# Fitting a minibinder to inosose isomerase

The surface that this 70-residue minibinder covered on an Actinomycetes inosose isomerase was built from loops and stretches of helix. It offered exposed aromatic and aliphatic side chains, interspersed with arginines and aspartates.

Target sequence: MSTGSPSLACSANTLRRADLDTRVRAAAAAGFTGIGLRVSDYRDAGREDAAIRDLLAEHELRVLELEHTWDWSGAGDPVEDVVFRFADRIGVRQLNVPMFVDHPVATLVRGFAGLCDRAAAHGLLIGLEFLPYAHVRTLPAAAEIVGSADRPNGGLVIDLWHWFRSGATPADLQHVPADTIHSVQLCDVAPRAEADLMNEARHRRLLPGQGAGDTTAVLDALAAHGVRSPASVEVFSDVLDSSPAETAARLAFRAGAAVLERSSFTPTDRSPADEERTG

Starting binder sequence: MTLREIVDEIIKKAESPVEAVEMLRDYIYENKPLDDDVYEALIYLMSMKNGPVPEARKLLKELFFEILVE

Modelled complex:
């Protein structure tokens, strides 16, 4: 196996029409060393943890990210039981969490801290995403929540689609500790934002380096800021949906590898046990 | 008609946020849309200004778990 291939994960959402078996095989064949899962993969595997674990081990894939719970502002979510089971029985580095409901910032800080505390018992990192079409809209807003919650396993996920469409710039990193950025999700954007940003985010993403986003420049800024994290390729695309999964995975890997090769950002591939931070 | 357009129609017809969630649940069970479409509809509904009250959010969480996890 070539030692020069970049360490990358294939988001579940890049191959969102394929079942788990197909996603795992396609991602491994394309050169990915990691994968994303969805909580529905547990249902689809017949609720058999061993089946999922054995499939991943057969293809030498590690689970970077799990998607997700989306209202963590209060008491636990029944989805959390499945998430924590994944962490315990299969091994998952992190849970990616958006926030779609408009809550006061104090509520979000308490909720995020609580989720982090529950997840810490399972060795799971929690990565907050900002989304320009929801209510935690910008990198600084998400960083304020993470920083105020002040939990060793709490941090950020930098999804480049949300970076581009929120208008983020490297200056927004100035007060964000580099070690709170848990991972980076690679994609690209068309030159003009659609009026319906949610529709664009879920249907019209482009492969890394193949749009008008300067993906390489963002990766350089993250590296210059000291970010050392895994990366995944997360491209919600109707075009990829219409392709065979093996073709889509190959395109995603090649595009992700190409932008990484042109940048100073080098993804790391570390287990959840290696991601401890003092709070 | 997309599931998001169905959500828009439900919002127009429903007399409360709780009723809107119940109507969405009925539609999903009857029509069995793709998982990604259900995700998009739930996100859309949750992200609305004046989105679901706590009781409706509880029902949405239960619906998500029932349809996509259970």
């Amino acid at each position: 196996m070539s030692t020069g291939s970049p360490s990358l994960a294939c988001s579940a959402n890049t191959l969102r029409r394929a079942d788990l078996d197909t996603r795992v095989r396609a991602a491994a064949a394309a050169g990915f060393t990691g994968i994303g899962l969805r909580v529905s993969d547990y249902r689809d595997a017949g609720r058999e943890d061993a089946a999922i674990r054995d499939l991943l081990a057969e293809h030498e894939l590690r689970v970077l990210e799990l998607e997700h719970t989306w209202d963590w502002s209060g008491a636990g979510d029944p989805v959390e039981d499945v998430v924590f089971r994944f962490a315990d029985r299969i091994g998952v580095r992190q849970l990616n969490v958006p926030m779609f409901v408009d809550h006061p910032v104090a509520t979000l800080v308490r909720g995020f801290a609580g989720l982090c505390d529950r997840a810490a018992a399972h060795g799971l990192l929690i990565g907050l995403e900002f989304l320009p079409y929801a209510h935690v809209r910008t990198l600084p807003a998400a960083a304020e929540i993470v920083g105020s919650a002040d939990r060793p396993n709490g941090g950020l996920v930098i999804d480049l689609w949300h970076w581009f469409r929120s208008g983020a710039t490297p200056a927004d990193l100035q007060h964000v500790p580099a070690d709170t950025i848990h991972s980076v999700q690679l994609c690209d954007v068309a030159p003009r934002a659609e009026a319906d940003l949610m529709n664009e985010a879920r249907h019209r993403r482009l492969l890394p380096g193949q749009g008008a986003g300067d993906t390489t420049a963002v990766l350089d800024a993250l590296a210059a800021h000291g970010v050392r994290s895994p990366a995944s390729v997360e491209v919600f695309s109707d075009v990829l949906d219409s392709s065979p999964a093996e073709t889509a995975a190959r395109l995603a890997f090649r595009a992700g590898a190409a932008v990484l090769e042109r940048s100073s950002f080098t993804p790391t591939d570390r287990s959840p046990a290696d991601e401890e931070r003092t709070g | 008609m997309t599931l998001r357009e169905i959500v828009d129609e439900i919002i127009k017809k429903a007399e409360s946020p709780v009723e809107a969630v119940e109507m969405l649940r009925d539609y999903i069970y009857e029509n069995k849309p793709l998982d990604d479409d259900v995700y998009e509809a739930l996100i859309y509904l949750m992200s609305m200004k004046n989105g679901p009250v706590p009781e409706a959010r509880k029902l949405l969480k239960e619906l998500f778990f029932e349809i996509l996890v259970e």

The starting binder made contact mainly through its third and fourth helices. Every structure and outcome here was computed rather than measured, with effects on binding inferred from models of the complex. Each design was made from, and compared with, the best one so far, called the baseline.

## 1. L68F

L68F strengthened the modelled interaction and became the baseline. In helix 4, Leu68 had made a backbone hydrogen bond to target Arg43, whereas Phe68 lay against target Ser40, perhaps offering a broader contact surface. Elsewhere, binder Tyr39 reached target Trp70, while binder Glu40 lost its salt bridge to target Arg202.

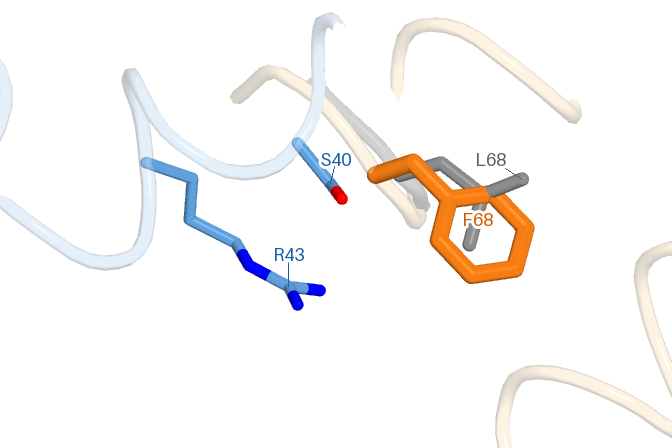
L68F beside target Ser40 and Arg43, with the old side chain gray, the new one orange and target residues blue. In every panel, a dashed line is a polar contact in that particular model; the text counts only contacts that most of the models share.

## 2. D36Q+F68W

Predicted affinity fell sharply with D36Q+F68W. Asp36, in helix 3, had formed salt bridges with target Arg17 and Arg38, which neutral glutamine exchanged for a hydrogen bond to target Arg202. Trp68 still met target Ser40, but binder Phe64 lost target Val39 and Val79. Lost charge, added bulk or both could have been responsible.

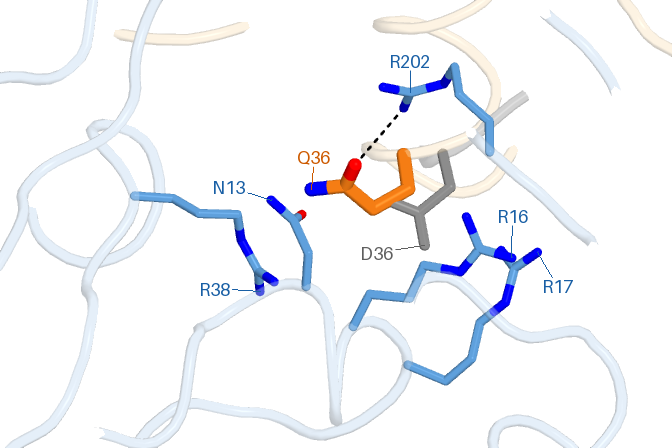
D36Q among target Arg16, Arg17, Arg38 and Arg202.

## 3. R4F+R57N

R4F+R57N ranked far worse. Arg4 in helix 1 and Arg57 in helix 4 had formed salt bridges with target Asp196 and Asp71, respectively. Neither replacement carried a charge, and the variant could not be placed reliably on the target, leaving each substitution's share unknown.

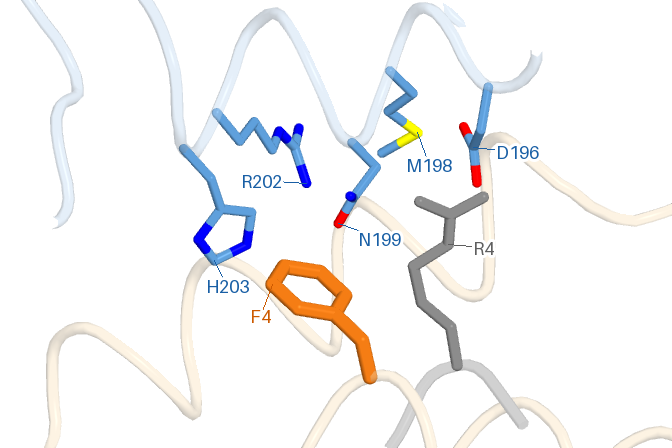
R4F near target Asp196, Met198 and Arg202.

## 4. Y44W+E70L

Y44W+E70L left predicted affinity about the same and was not kept. Either ring at binder position 44 rested on target Met198. The binder's last residue retained its hydrogen bond to target Arg47, plausibly because a backbone bond needs no particular side chain.

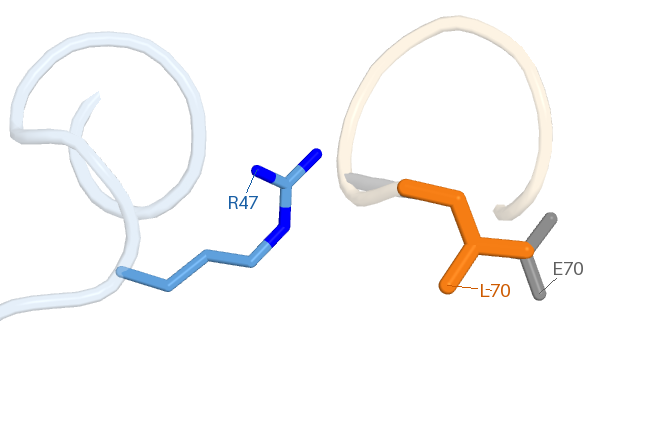
E70L beside target Arg47.

## 5. L42I+R57F

With L42I+R57F, the ranking hardly moved, and the baseline stayed. Ile42 preserved leucine's contact with target Trp70. Phe57 gave up the salt bridge to target Asp71 but still touched that residue and target Val101, which binder Pro52 now reached too. Nonpolar contact may have offset the lost charge pair.

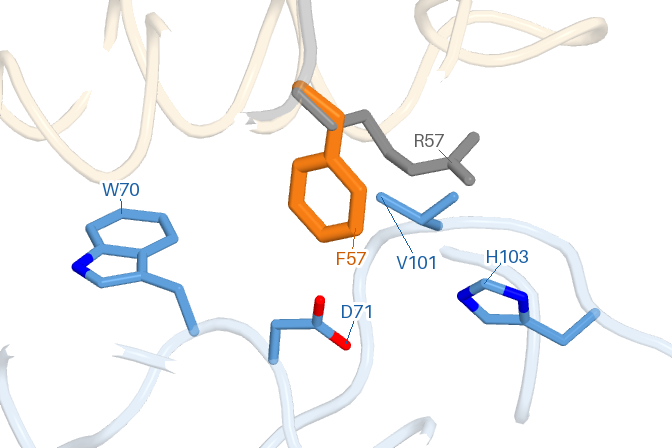
R57F near target Trp70, Asp71 and Val101.

## 6. I67W

I67W made no appreciable difference to the modelled interaction and was set aside. Both residues bonded to target Arg43 through the backbone of helix 4, and the larger side chain found no new partner.

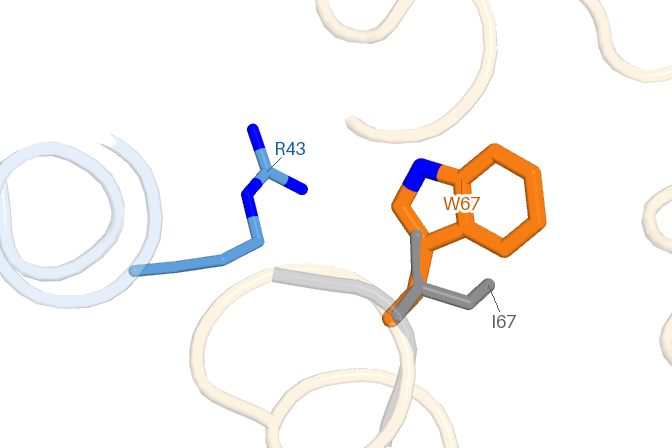
I67W beside target Arg43.

## 7. M46A

M46A ranked about level with the baseline and was not adopted. Shortening this helix 3 residue preserved contact with target Trp70 but removed that with target Val101. Binder Glu40 regained its salt bridge to target Arg202, possibly compensating.

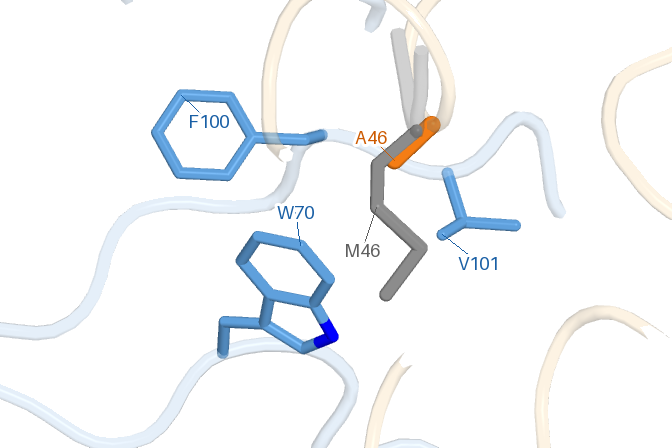
M46A near target Trp70, Phe100 and Val101.

## 8. R4Q+F64Y

R4Q+F64Y was a much poorer predicted binder. In the baseline, Arg4 had paired with target Asp196, and Phe64 had nestled against target Val39, Trp70 and Val79. No dependable arrangement emerged for the variant. Design 3 had also lost Arg4, casting suspicion on that change without isolating it.

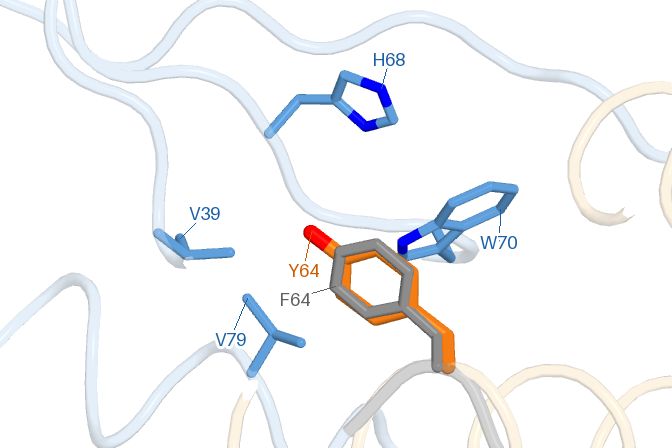
F64Y laid onto the earlier design's pose, with target Val39, His68, Trp70 and Val79.

## 9. K61Y

K61Y decreased predicted affinity. From helix 4, Lys61 had lain alongside target Asp71 and Asp77 and hydrogen-bonded to the backbone of target Gly76. Tyrosine instead bonded to Asp77 and touched target Trp70 and Pro78. This acidic loop apparently suited a flexible, positive side chain better than a neutral ring.

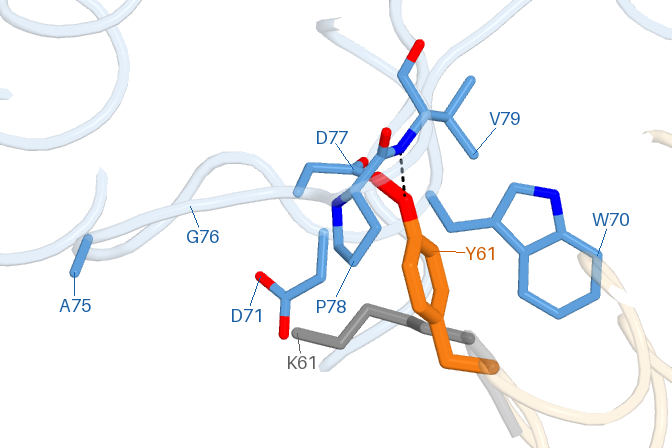
K61Y near target Trp70, Asp71, Gly76, Asp77 and Pro78.

## 10. R4G+F65W

The modelled interaction became far weaker with R4G+F65W. Glycine removed the side chain that had paired with target Asp196, while tryptophan enlarged a ring that had covered target Pro78 and Val79. The new placement was too uncertain to interpret. Losing Arg4 was again the common thread, although crowding by Trp65 remained possible.

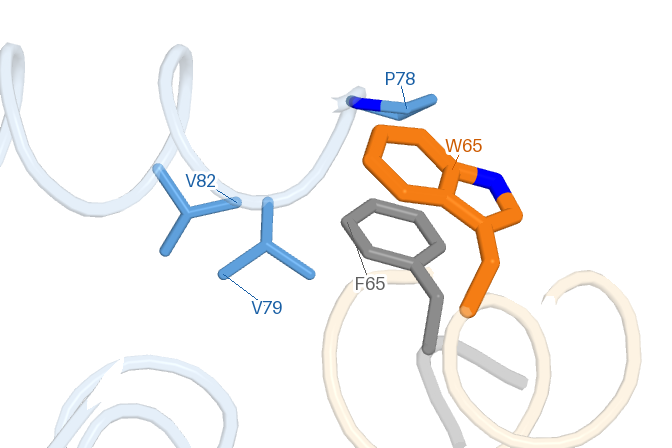
F65W beside target Pro78, Val79 and Val82.

## 11. S47I+P52K

S47I+P52K increased predicted affinity, and both substitutions joined L68F in the baseline. In helix 3, Ile47 kept serine's backbone hydrogen bond to target His135 and added contacts with target Phe100, Tyr133 and Ala134, natural partners for a hydrophobic side chain. Neither proline nor lysine at binder loop position 52 made steady contact. The new packing was an appealing explanation, but the pair shared the credit.

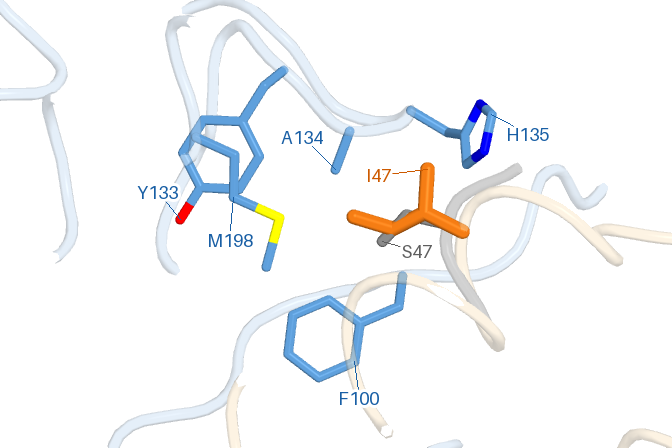
S47I among target Phe100, Tyr133, Ala134 and His135.

## 12. D36Y+V69D

D36Y+V69D ranked worse. Tyr36 touched target Arg16 and Arg17, but replaced aspartate's salt bridges to them with a hydrogen bond to Arg17. Asp69 gained a salt bridge to target Arg47 while bringing charge against nonpolar target Val82. Either trade could have been unfavorable, and binder Met46 also lost target Trp70.

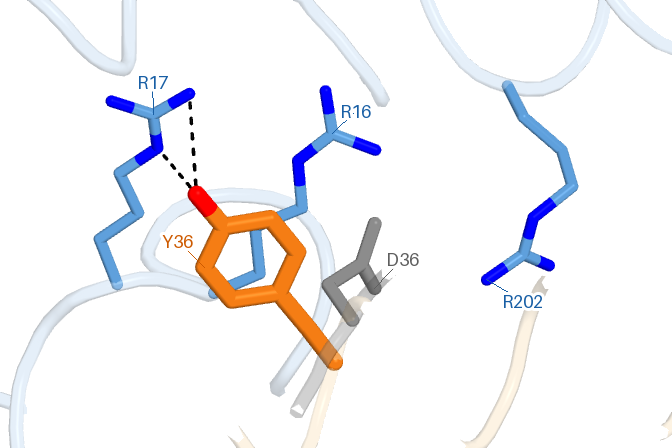
D36Y near target Arg16, Arg17 and Arg202.

## 13. A41G+F64Y

A41G+F64Y gave a better predicted binder and became the baseline. Tyr64 retained phenylalanine's contacts with target Trp70 and Val79 and added a hydrogen bond to the backbone of target His68, as its hydroxyl allowed. Gly41 in helix 3 only grazed target Met198 and Arg202, where alanine had made no steady contact.

The binder also shifted, so that its Asp35 paired with target Arg17 and its Asp36 moved to target Ser40. Neither substitution could be credited alone, but tyrosine's acceptance here deepened the suspicion about R4Q in design 8.

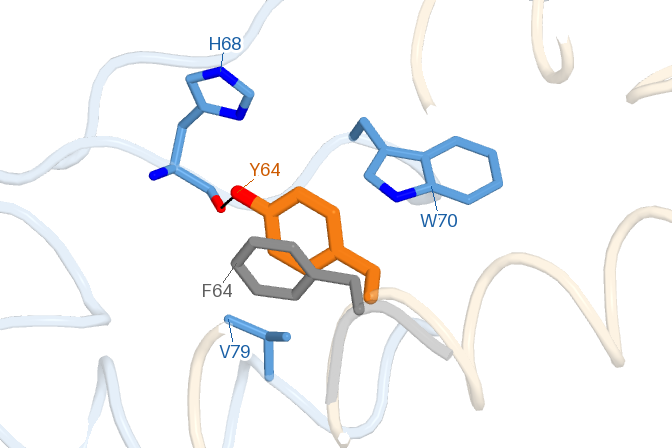
F64Y beside target His68, Trp70 and Val79.

## 14. Y64E+E70K

Predicted affinity decreased with Y64E+E70K. Glu64 hydrogen-bonded to target Trp70, but lost the ring's packing and its bond to target His68. Lys70 made a backbone hydrogen bond to target Arg47, which glutamate had only brushed. Placing charge in the hydrophobic site around binder position 64 seemed the likelier cost.

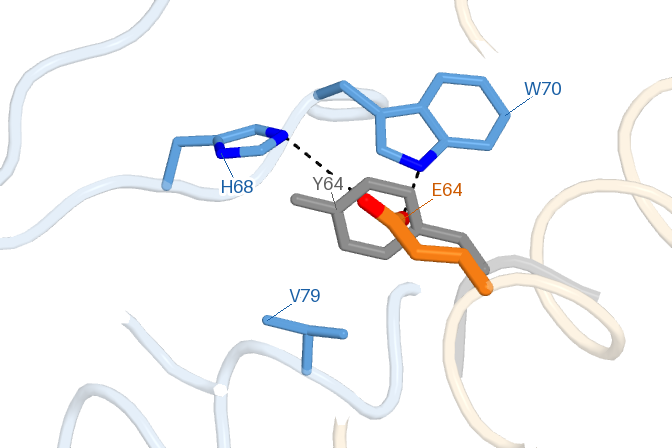
Y64E beside target His68, Trp70 and Val79.

## 15. R57M+F68S

R57M+F68S weakened the modelled interaction. Met57 still touched target Asp71, but lost the salt bridge and the contact with target Trp70. Small Ser68 scarcely reached the surface around target Ser40 that phenylalanine had covered. The binder shifted as well, so the loss could not be traced to one site.

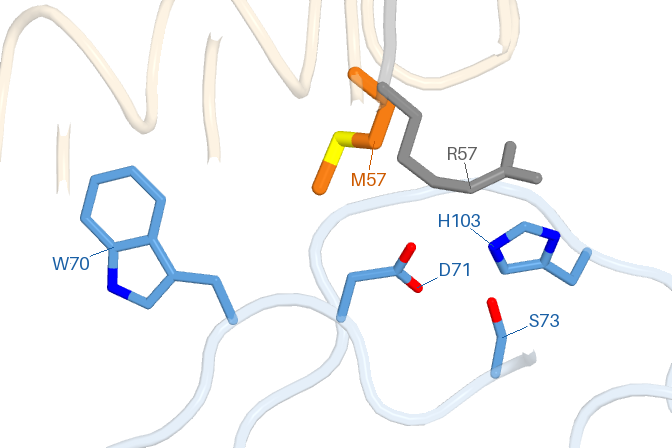
R57M near target Trp70, Asp71, Ser73 and His103.

## 16. K52R+F68W

K52R+F68W was a poorer predicted binder. Arg52 formed a salt bridge with target Asp102, which lysine had only skimmed, and Trp68 stayed against target Ser40. However, binder Asp36 lost its bonds to target Ser40 and Arg43. As in design 2, the bulkier ring may have disturbed neighboring contacts, though it was never tested alone.

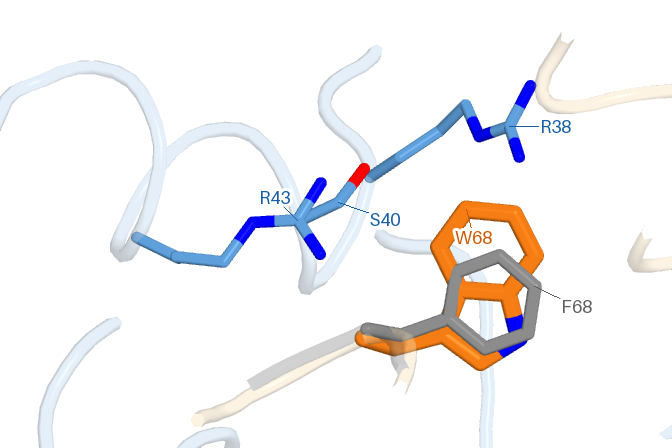
F68W near target Arg38, Ser40 and Arg43.

## 17. K52S

K52S ranked far worse. Lys52 had made only glancing contact with target Val101 and Asp102, and serine made no steady contact. The binder shifted, its Asp36 and Asp37 losing salt bridges to target Arg43 and Arg17, respectively. The contacts at position 52 did not explain so large an effect.

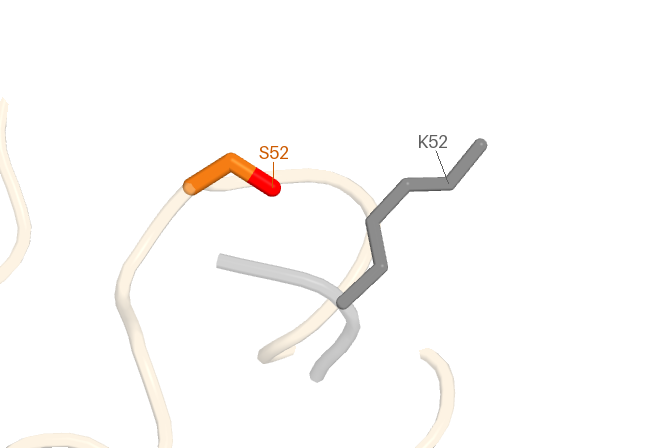
K52S with the old binder laid onto the new pose and no target residue close enough to draw.

## What this target wants from a binder

Design 13, carrying A41G+S47I+P52K+F64Y+L68F, was the best overall. It ranked far better than the start and had a confidently predicted interface.

Final binder sequence: MTLREIVDEIIKKAESPVEAVEMLRDYIYENKPLDDDVYEGLIYLMIMKNGKVPEARKLLKELYFEIFVE

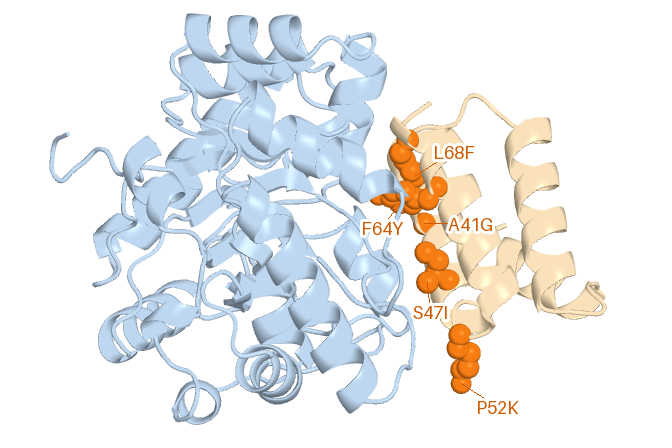
The whole final complex, with the target pale blue, the binder pale orange and side chains that differ from the start as orange spheres.

The predictions favored a hydrophobic center. On binder helix 3, Tyr44, Ile47 and Met48 gathered around target Phe100. On helix 4, Tyr64 combined packing against target Trp70 and Val79 with a hydrogen bond, Phe65 covered target Pro78, and Phe68 covered target Ser40.

Around this center, the predictions favored complementary charge: binder Arg4 facing target Asp196, binder Lys61 in the acidic loop containing target Asp71, and binder Asp35, Asp36, Asp37 and Glu40 facing the target's arginines. They also favored keeping binder Lys52 despite its sparse contacts. Binder Arg57 paired with target Asp71, although an earlier baseline tolerated phenylalanine there alongside L42I, and also tolerated changes at binder positions 44, 46, 67 and 70.

The clearest substitutions to avoid were K61Y and K52S, each tested alone. Paired substitutions argued less directly against replacing binder Arg4, neutralizing binder Asp36, putting an acid at position 64, or using tryptophan or serine at position 68.